# Binder mutations against archaeal CheY

The site on this archaeal chemotaxis protein, CheY, posed a problem of mixed chemistry. A target helix presented hydrophobic side chains interspersed with acidic ones, and the neighboring loops added further charges and backbone polar groups. A binder had to cover the nonpolar surface without stranding carboxylates away from both water and hydrogen-bond partners.

All structures and binding outcomes here came from evaluating computer-built interfaces, and none was measured.

Target sequence: MTSVIVVDDDRDTVEVFCEYLSIKDIQVLGRGYDGKSAVELYKEHKPDIVLLDVMMPDFDGFYGLEQIRKFDPNAKIIMVTADLTSDTEKKLVDLRASAMIYKPYEIDSVIETIEKVSKENVVLSTPSSN

Starting binder: GESPEERAEREREYRELFPDFLAEILKVKSRGRKSSEKKEAIQRFIDRKGISKKTLVEMLRDHLAEIQKESNKALRRLLEIVEEMEREEQ

The binder, a 90-residue helical miniprotein, began with helix 1 lying across the target's Val16, Phe17, Tyr20 and Ile23, and helix 4 against its Asp12, Glu15 and Glu19. Each variant was built on, and compared with, the incumbent, meaning the best design up to that point.

## K29Y

Lys29, in binder helix 1, only grazed the target's Ala82 and Lys103. With tyrosine there, the variant ranked better and became the incumbent.

Tyr29 packed on target Asp12, Thr13 and Val16, probably supplying a broad, firm surface where the flexible lysine had offered little. Other contacts shifted too. Binder Lys27 gained a salt bridge to target Glu106 and binder Ser30 reached target Tyr105, while binder Lys38 lost its salt bridge to Asp12.

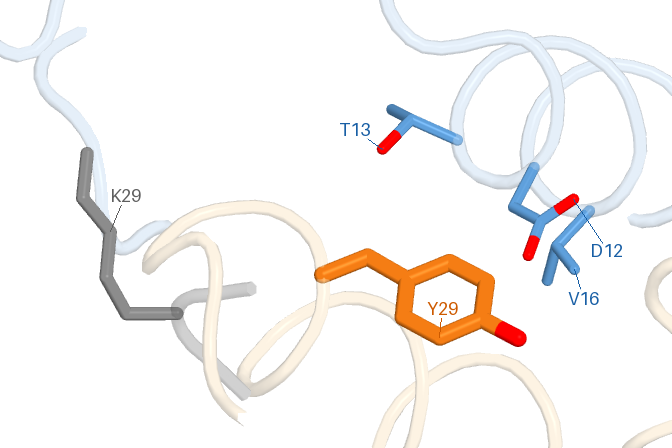
K29Y beside target Asp12, Thr13 and Val16, with the old binder laid onto the new pose (old side chain gray, new one orange, target residues blue). Dashes in these pictures mark polar contacts in a single prediction; the discussion ignores those that don't recur across predictions.

## L26F

Leu26, also in helix 1, sat among the target's Val16, Phe17, Tyr20 and Ile107. Replacing it with phenylalanine gave a predicted loss.

The ring kept Phe17 and Ile107 but traded Val16 and Tyr20 for Thr13 and Tyr105. Binder Pro19 also came off Tyr20, and binder Leu22 off Val16. The larger, flatter side chain apparently fitted this hydrophobic patch less well and disturbed the packing along the helix.

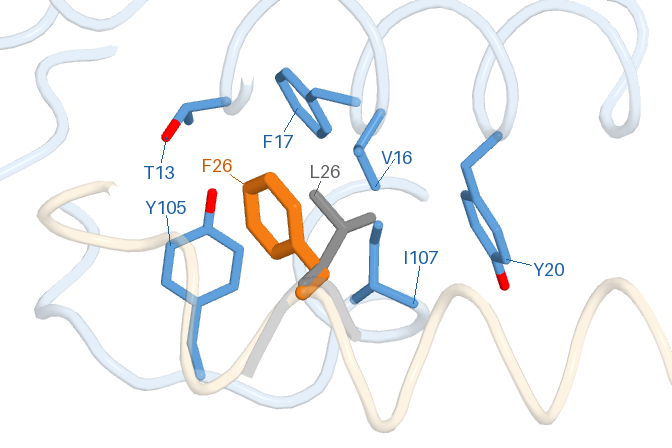
L26F among target Thr13, Val16, Phe17, Tyr20, Tyr105 and Ile107.

## P19A

Pro19 of binder helix 1 rested on target Tyr20 and Ile23. The alanine variant ranked about the same, so proline stayed.

Alanine touched the same residues, suggesting that a small nonpolar side chain sufficed and that the proline ring had no special role.

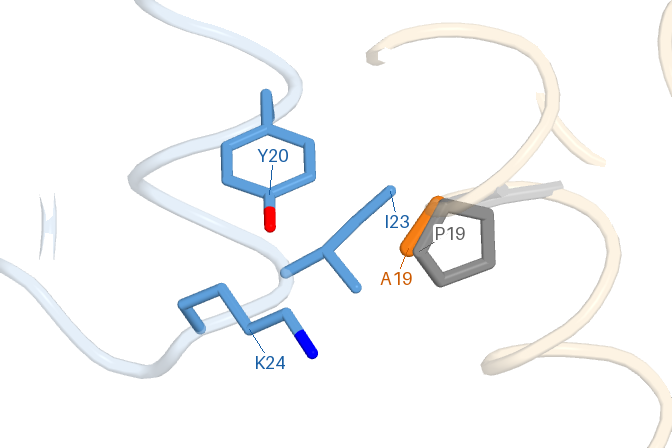
P19A near target Tyr20, Ile23 and Lys24.

## K27R + N72R + A74F

Binder Lys27 formed a salt bridge with target Glu106. In helix 4, Asn72 brushed target Glu15 and Glu19, while Ala74 packed on Asp12 and Glu15 and hydrogen-bonded to Glu15 through its backbone. The combined variant was a poorer predicted binder and was dropped.

Arg27 kept the salt bridge, and Arg72 found no stable partner. Phe74 added contact with Val16 but lost the backbone bond. Binder His63 lost a hydrogen bond to target Glu19 and binder Leu75 its packing there, although binder Gln68 and Glu70 reached target Arg31. The bulky ring may have displaced helix 4, but the mutations were not separated.

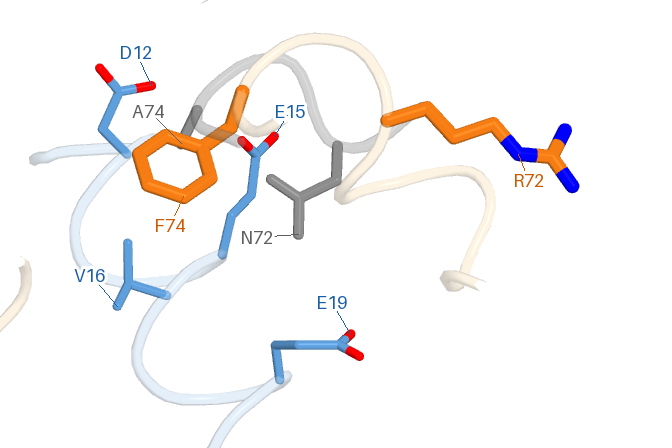
A74F and N72R with target Asp12, Glu15, Val16 and Glu19.

## K27H

This variant changed only Lys27, the helix 1 residue paired with target Glu106. Histidine brought a predicted gain and was carried forward.

His27 hydrogen-bonded to both Glu106 and the backbone of target Tyr105. A compact ring able to donate and accept hydrogen bonds plausibly held this loop more precisely than a mobile lysine, whose exposed salt bridge competed with water.

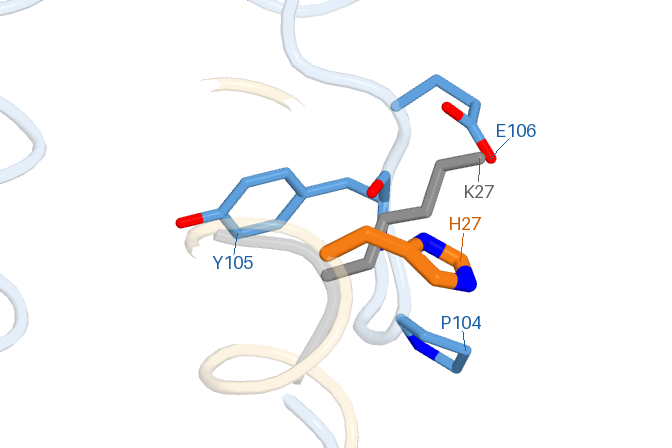
K27H next to target Pro104, Tyr105 and Glu106.

## S71L

Ser71, in the binder loop before helix 4, made only glancing contact with target Glu15 and Arg31. The leucine variant ranked far worse.

No reliable binding pose emerged, so its contacts could not be read. Leucine may have been too large and greasy for these charged surroundings, or may have altered the loop's shape.

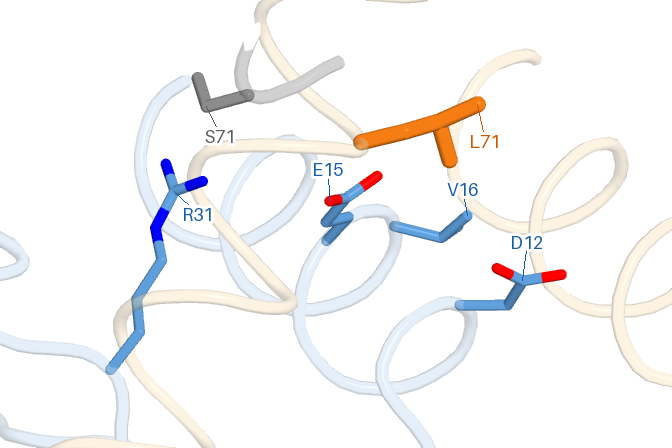
S71L laid onto the earlier design's pose, with target Asp12, Glu15, Val16 and Arg31.

## R15K + K38I + H63Y

Binder Arg15 (helix 1) and Lys38 (helix 2) had no persistent target contacts, whereas His63 (helix 3) packed on target Glu19 and hydrogen-bonded to it. Together, the mutations caused a large predicted loss.

The variant could not be placed on the target with confidence. Tyr63 might have crowded Glu19, but the other changes could have affected the binder's own structure, and the cause remained unresolved.

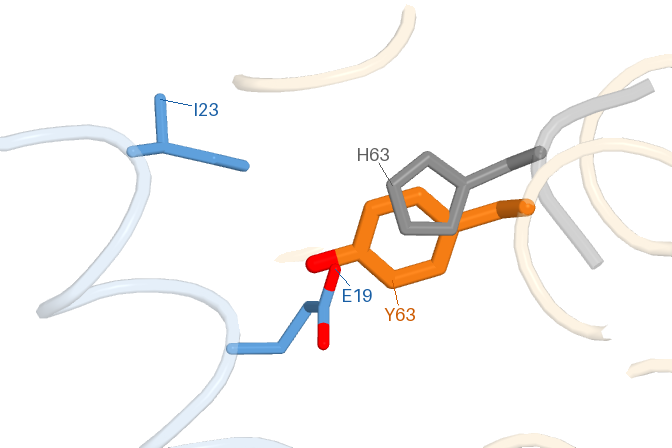
H63Y laid onto the earlier design's pose, near target Glu19 and Ile23.

## R77K

Arg77, in binder helix 4, made a salt bridge to target Asp12. Lysine left the ranking essentially unchanged, and the incumbent stood.

Lys77 formed the same bridge, so either positively charged side chain appeared adequate for this carboxylate.

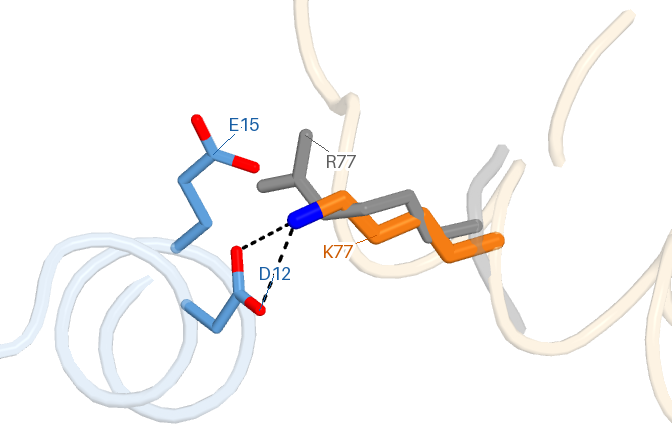
R77K with target Asp12 and Glu15.

## F18G + A23M + R33Q

In binder helix 1, Phe18 packed on target Glu19 and Ile23, and Ala23 lay in faint contact with target Tyr20 and Ile107. Arg33, in the following loop, formed a salt bridge with target Asp10. This variant was a much poorer predicted binder.

Modelling gave no trustworthy pose. Glycine removed a ring and tends to destabilize helices, methionine added bulk, and glutamine removed a charge. Any of these could have contributed.

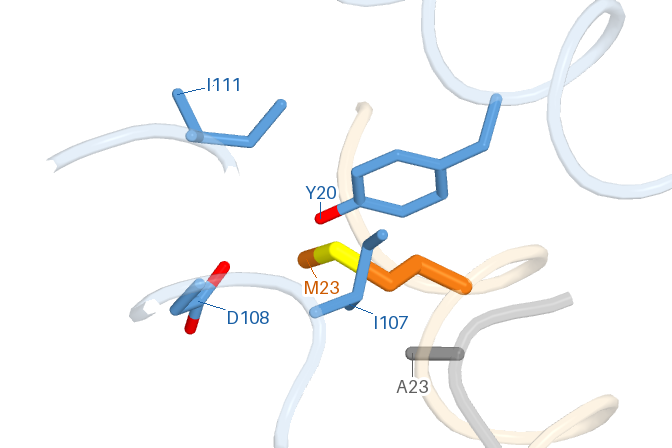
A23M laid onto the earlier design's pose, near target Tyr20, Ile107, Asp108 and Ile111.

## E40K + L75F + R77K

Glu40, in binder helix 2, had no lasting contact with the target. In helix 4, Leu75 packed on target Glu19, and Arg77 paired with target Asp12. The variant ranked better, and all three mutations entered the incumbent.

Phe75 spread across Glu15, Val16 and Glu19, where its ring could cover the valine and the aliphatic stems of the glutamates. Lys40 remained out of contact, Lys77 kept the salt bridge, and binder His27 gained packing on target Pro104. Since R77K alone had been neutral, L75F was the likeliest contributor, although it was never separated from E40K.

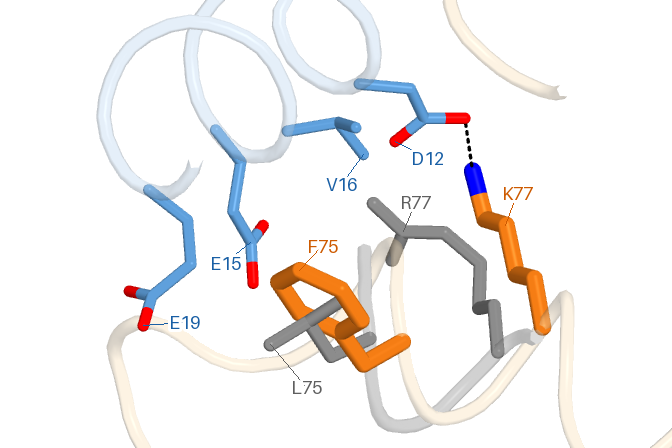
L75F and R77K against target Asp12, Glu15, Val16 and Glu19.

## F75H

Binder Phe75 lay across target Glu15, Val16 and Glu19. A large predicted loss followed its replacement by histidine.

His75 touched only Glu19. Binder His63 stopped packing on that residue, and binder Lys73 lost its backbone hydrogen bond to Glu15. The smaller, more polar ring probably covered Val16 poorly and seated helix 4 less securely.

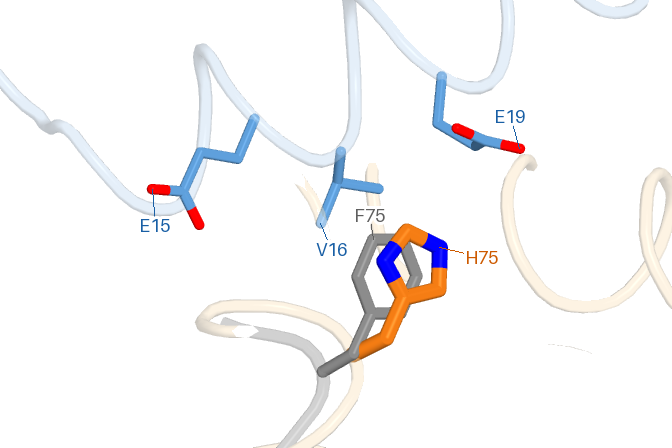
F75H with target Glu15, Val16 and Glu19.

## P19A

In the current incumbent, binder Pro19 packed only on target Ile23. Alanine made no appreciable difference to the ranking and was not adopted.

Ala19 touched both Tyr20 and Ile23, while binder Phe18 lost contact with target Glu19 and Ile23, and binder His27 with target Pro104. These peripheral contacts seemed either to matter little or to be offset.

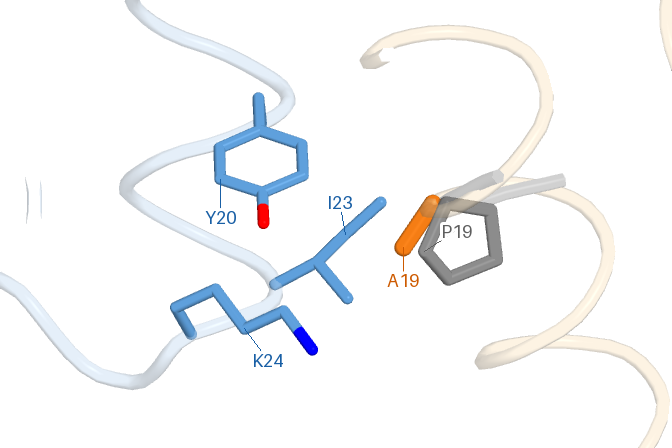
P19A beside target Tyr20, Ile23 and Lys24.

## A74I

Ala74 held binder helix 4 close to target Asp12 and Glu15, with its backbone hydrogen-bonded to the latter. With isoleucine, the design ranked far worse.

Ile74 gained contact with Val16, but the backbone bonds to Glu15 from binder positions 73 and 74 both disappeared. As with phenylalanine earlier, a larger side chain reached the valine at the expense of backbone bonding. Alanine's small size probably let the main chain approach the carboxylate.

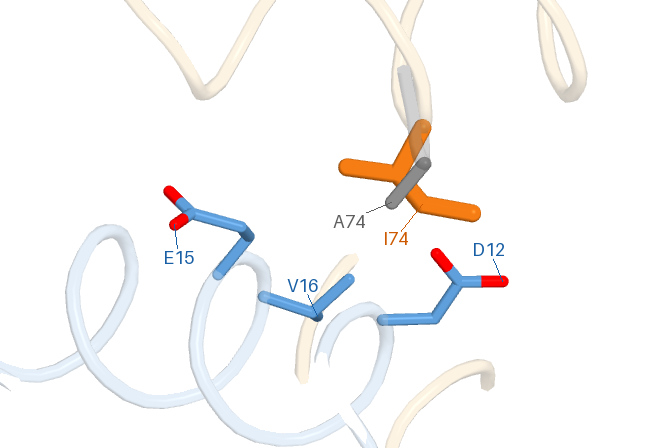
A74I against target Asp12, Glu15 and Val16.

## H63E

By this stage, His63 in binder helix 3 packed on target Glu19 without a steady hydrogen bond. The glutamate variant was a better predicted binder and took over as incumbent.

Glu63 itself made no consistent target contact. Instead, binder Ile67 packed on Glu19 and binder Ser71 hydrogen-bonded to target Arg31, while binder His27 left target Pro104. Removing the ring may have let the nearby loop settle against the target. The contacts did not explain why an acid was favorable so near Glu19.

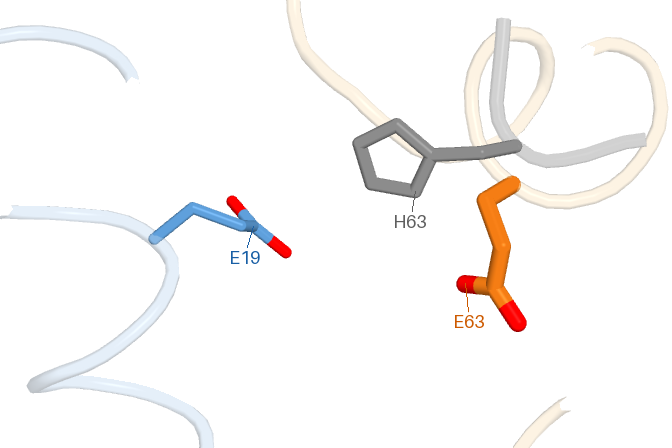
H63E and target Glu19.

## F75Y

This mutation added a hydroxyl to binder Phe75, the ring covering target Glu15, Val16 and Glu19. The predicted loss was large.

Tyr75 kept Val16 and Glu19 but left Glu15. Hydrogen bonds from binder Lys73, Ser71 and His27 to target Glu15, Arg31 and Glu106, respectively, also vanished. The hydroxyl may have lacked room or a partner. Together with the histidine result, this suggested that the position needed a wholly nonpolar side chain.

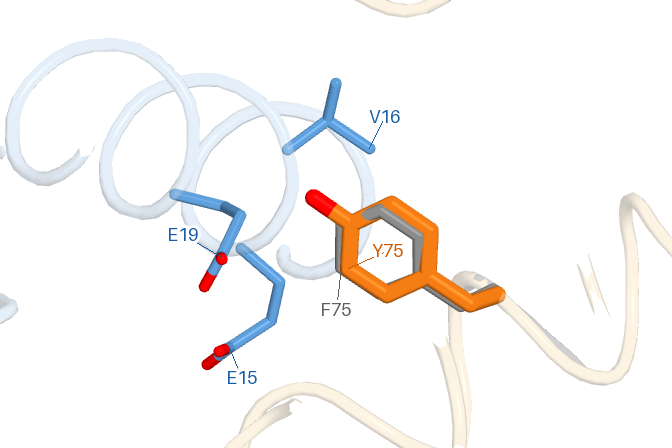
F75Y with target Glu15, Val16 and Glu19.

## I25L

Ile25, in binder helix 1, scarcely reached target Val16. Its isomer leucine ranked worse and was not kept.

Leu25 did pack on Val16, and binder Gln68 gained hydrogen bonds to target Glu19 and Arg31. However, target Glu15 lost its bonds to the backbone of binder Lys73 and Ala74, along with its packing against Phe75. The altered branching may have nudged helix 4 out of position.

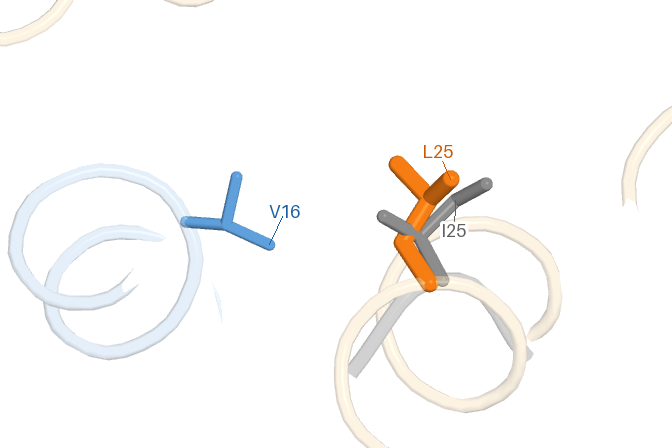
I25L beside target Val16.

## The resulting design

The best design overall carried K27H + K29Y + E40K + H63E + L75F + R77K. It ranked far better than the starting binder, and its interface was predicted with confidence.

Final binder: GESPEERAEREREYRELFPDFLAEILHVYSRGRKSSEKKKAIQRFIDRKGISKKTLVEMLRDELAEIQKESNKAFRKLLEIVEEMEREEQ

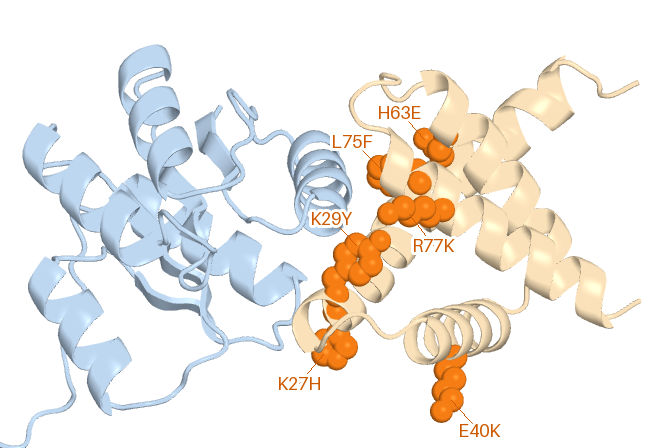
The whole final complex, with the target pale blue, the binder pale orange and side chains that differ from the start as orange spheres.

## What the predictions favored

The predictions favored nonpolar cover centered on target Val16. Binder Leu22 and Leu26 lay over Val16 and Tyr20, with Tyr29 extending the packing to Asp12 and Thr13 and Phe75 spanning Glu15, Val16 and Glu19. Shape mattered, as leucine outranked phenylalanine at binder position 26 and isoleucine outranked leucine at 25. At the edge, position 19 accepted proline or alanine.

Around that core, the preferred binder had histidine at 27 for the target's Tyr105 backbone and Glu106, lysine or arginine at 77 for Asp12, and serine at 71 for Arg31. Glutamate was preferred to histidine at 63, apparently indirectly. Binder Phe18 and Arg33 also remained in the interface, though neither was tested alone.

The models argued against bulk at binder position 74, leucine at 71 and polar rings at 75. The backbone hydrogen bonds from the start of helix 4 to target Glu15 appeared especially worth preserving, since every variant seen to break one ranked worse, even when it gained packing elsewhere.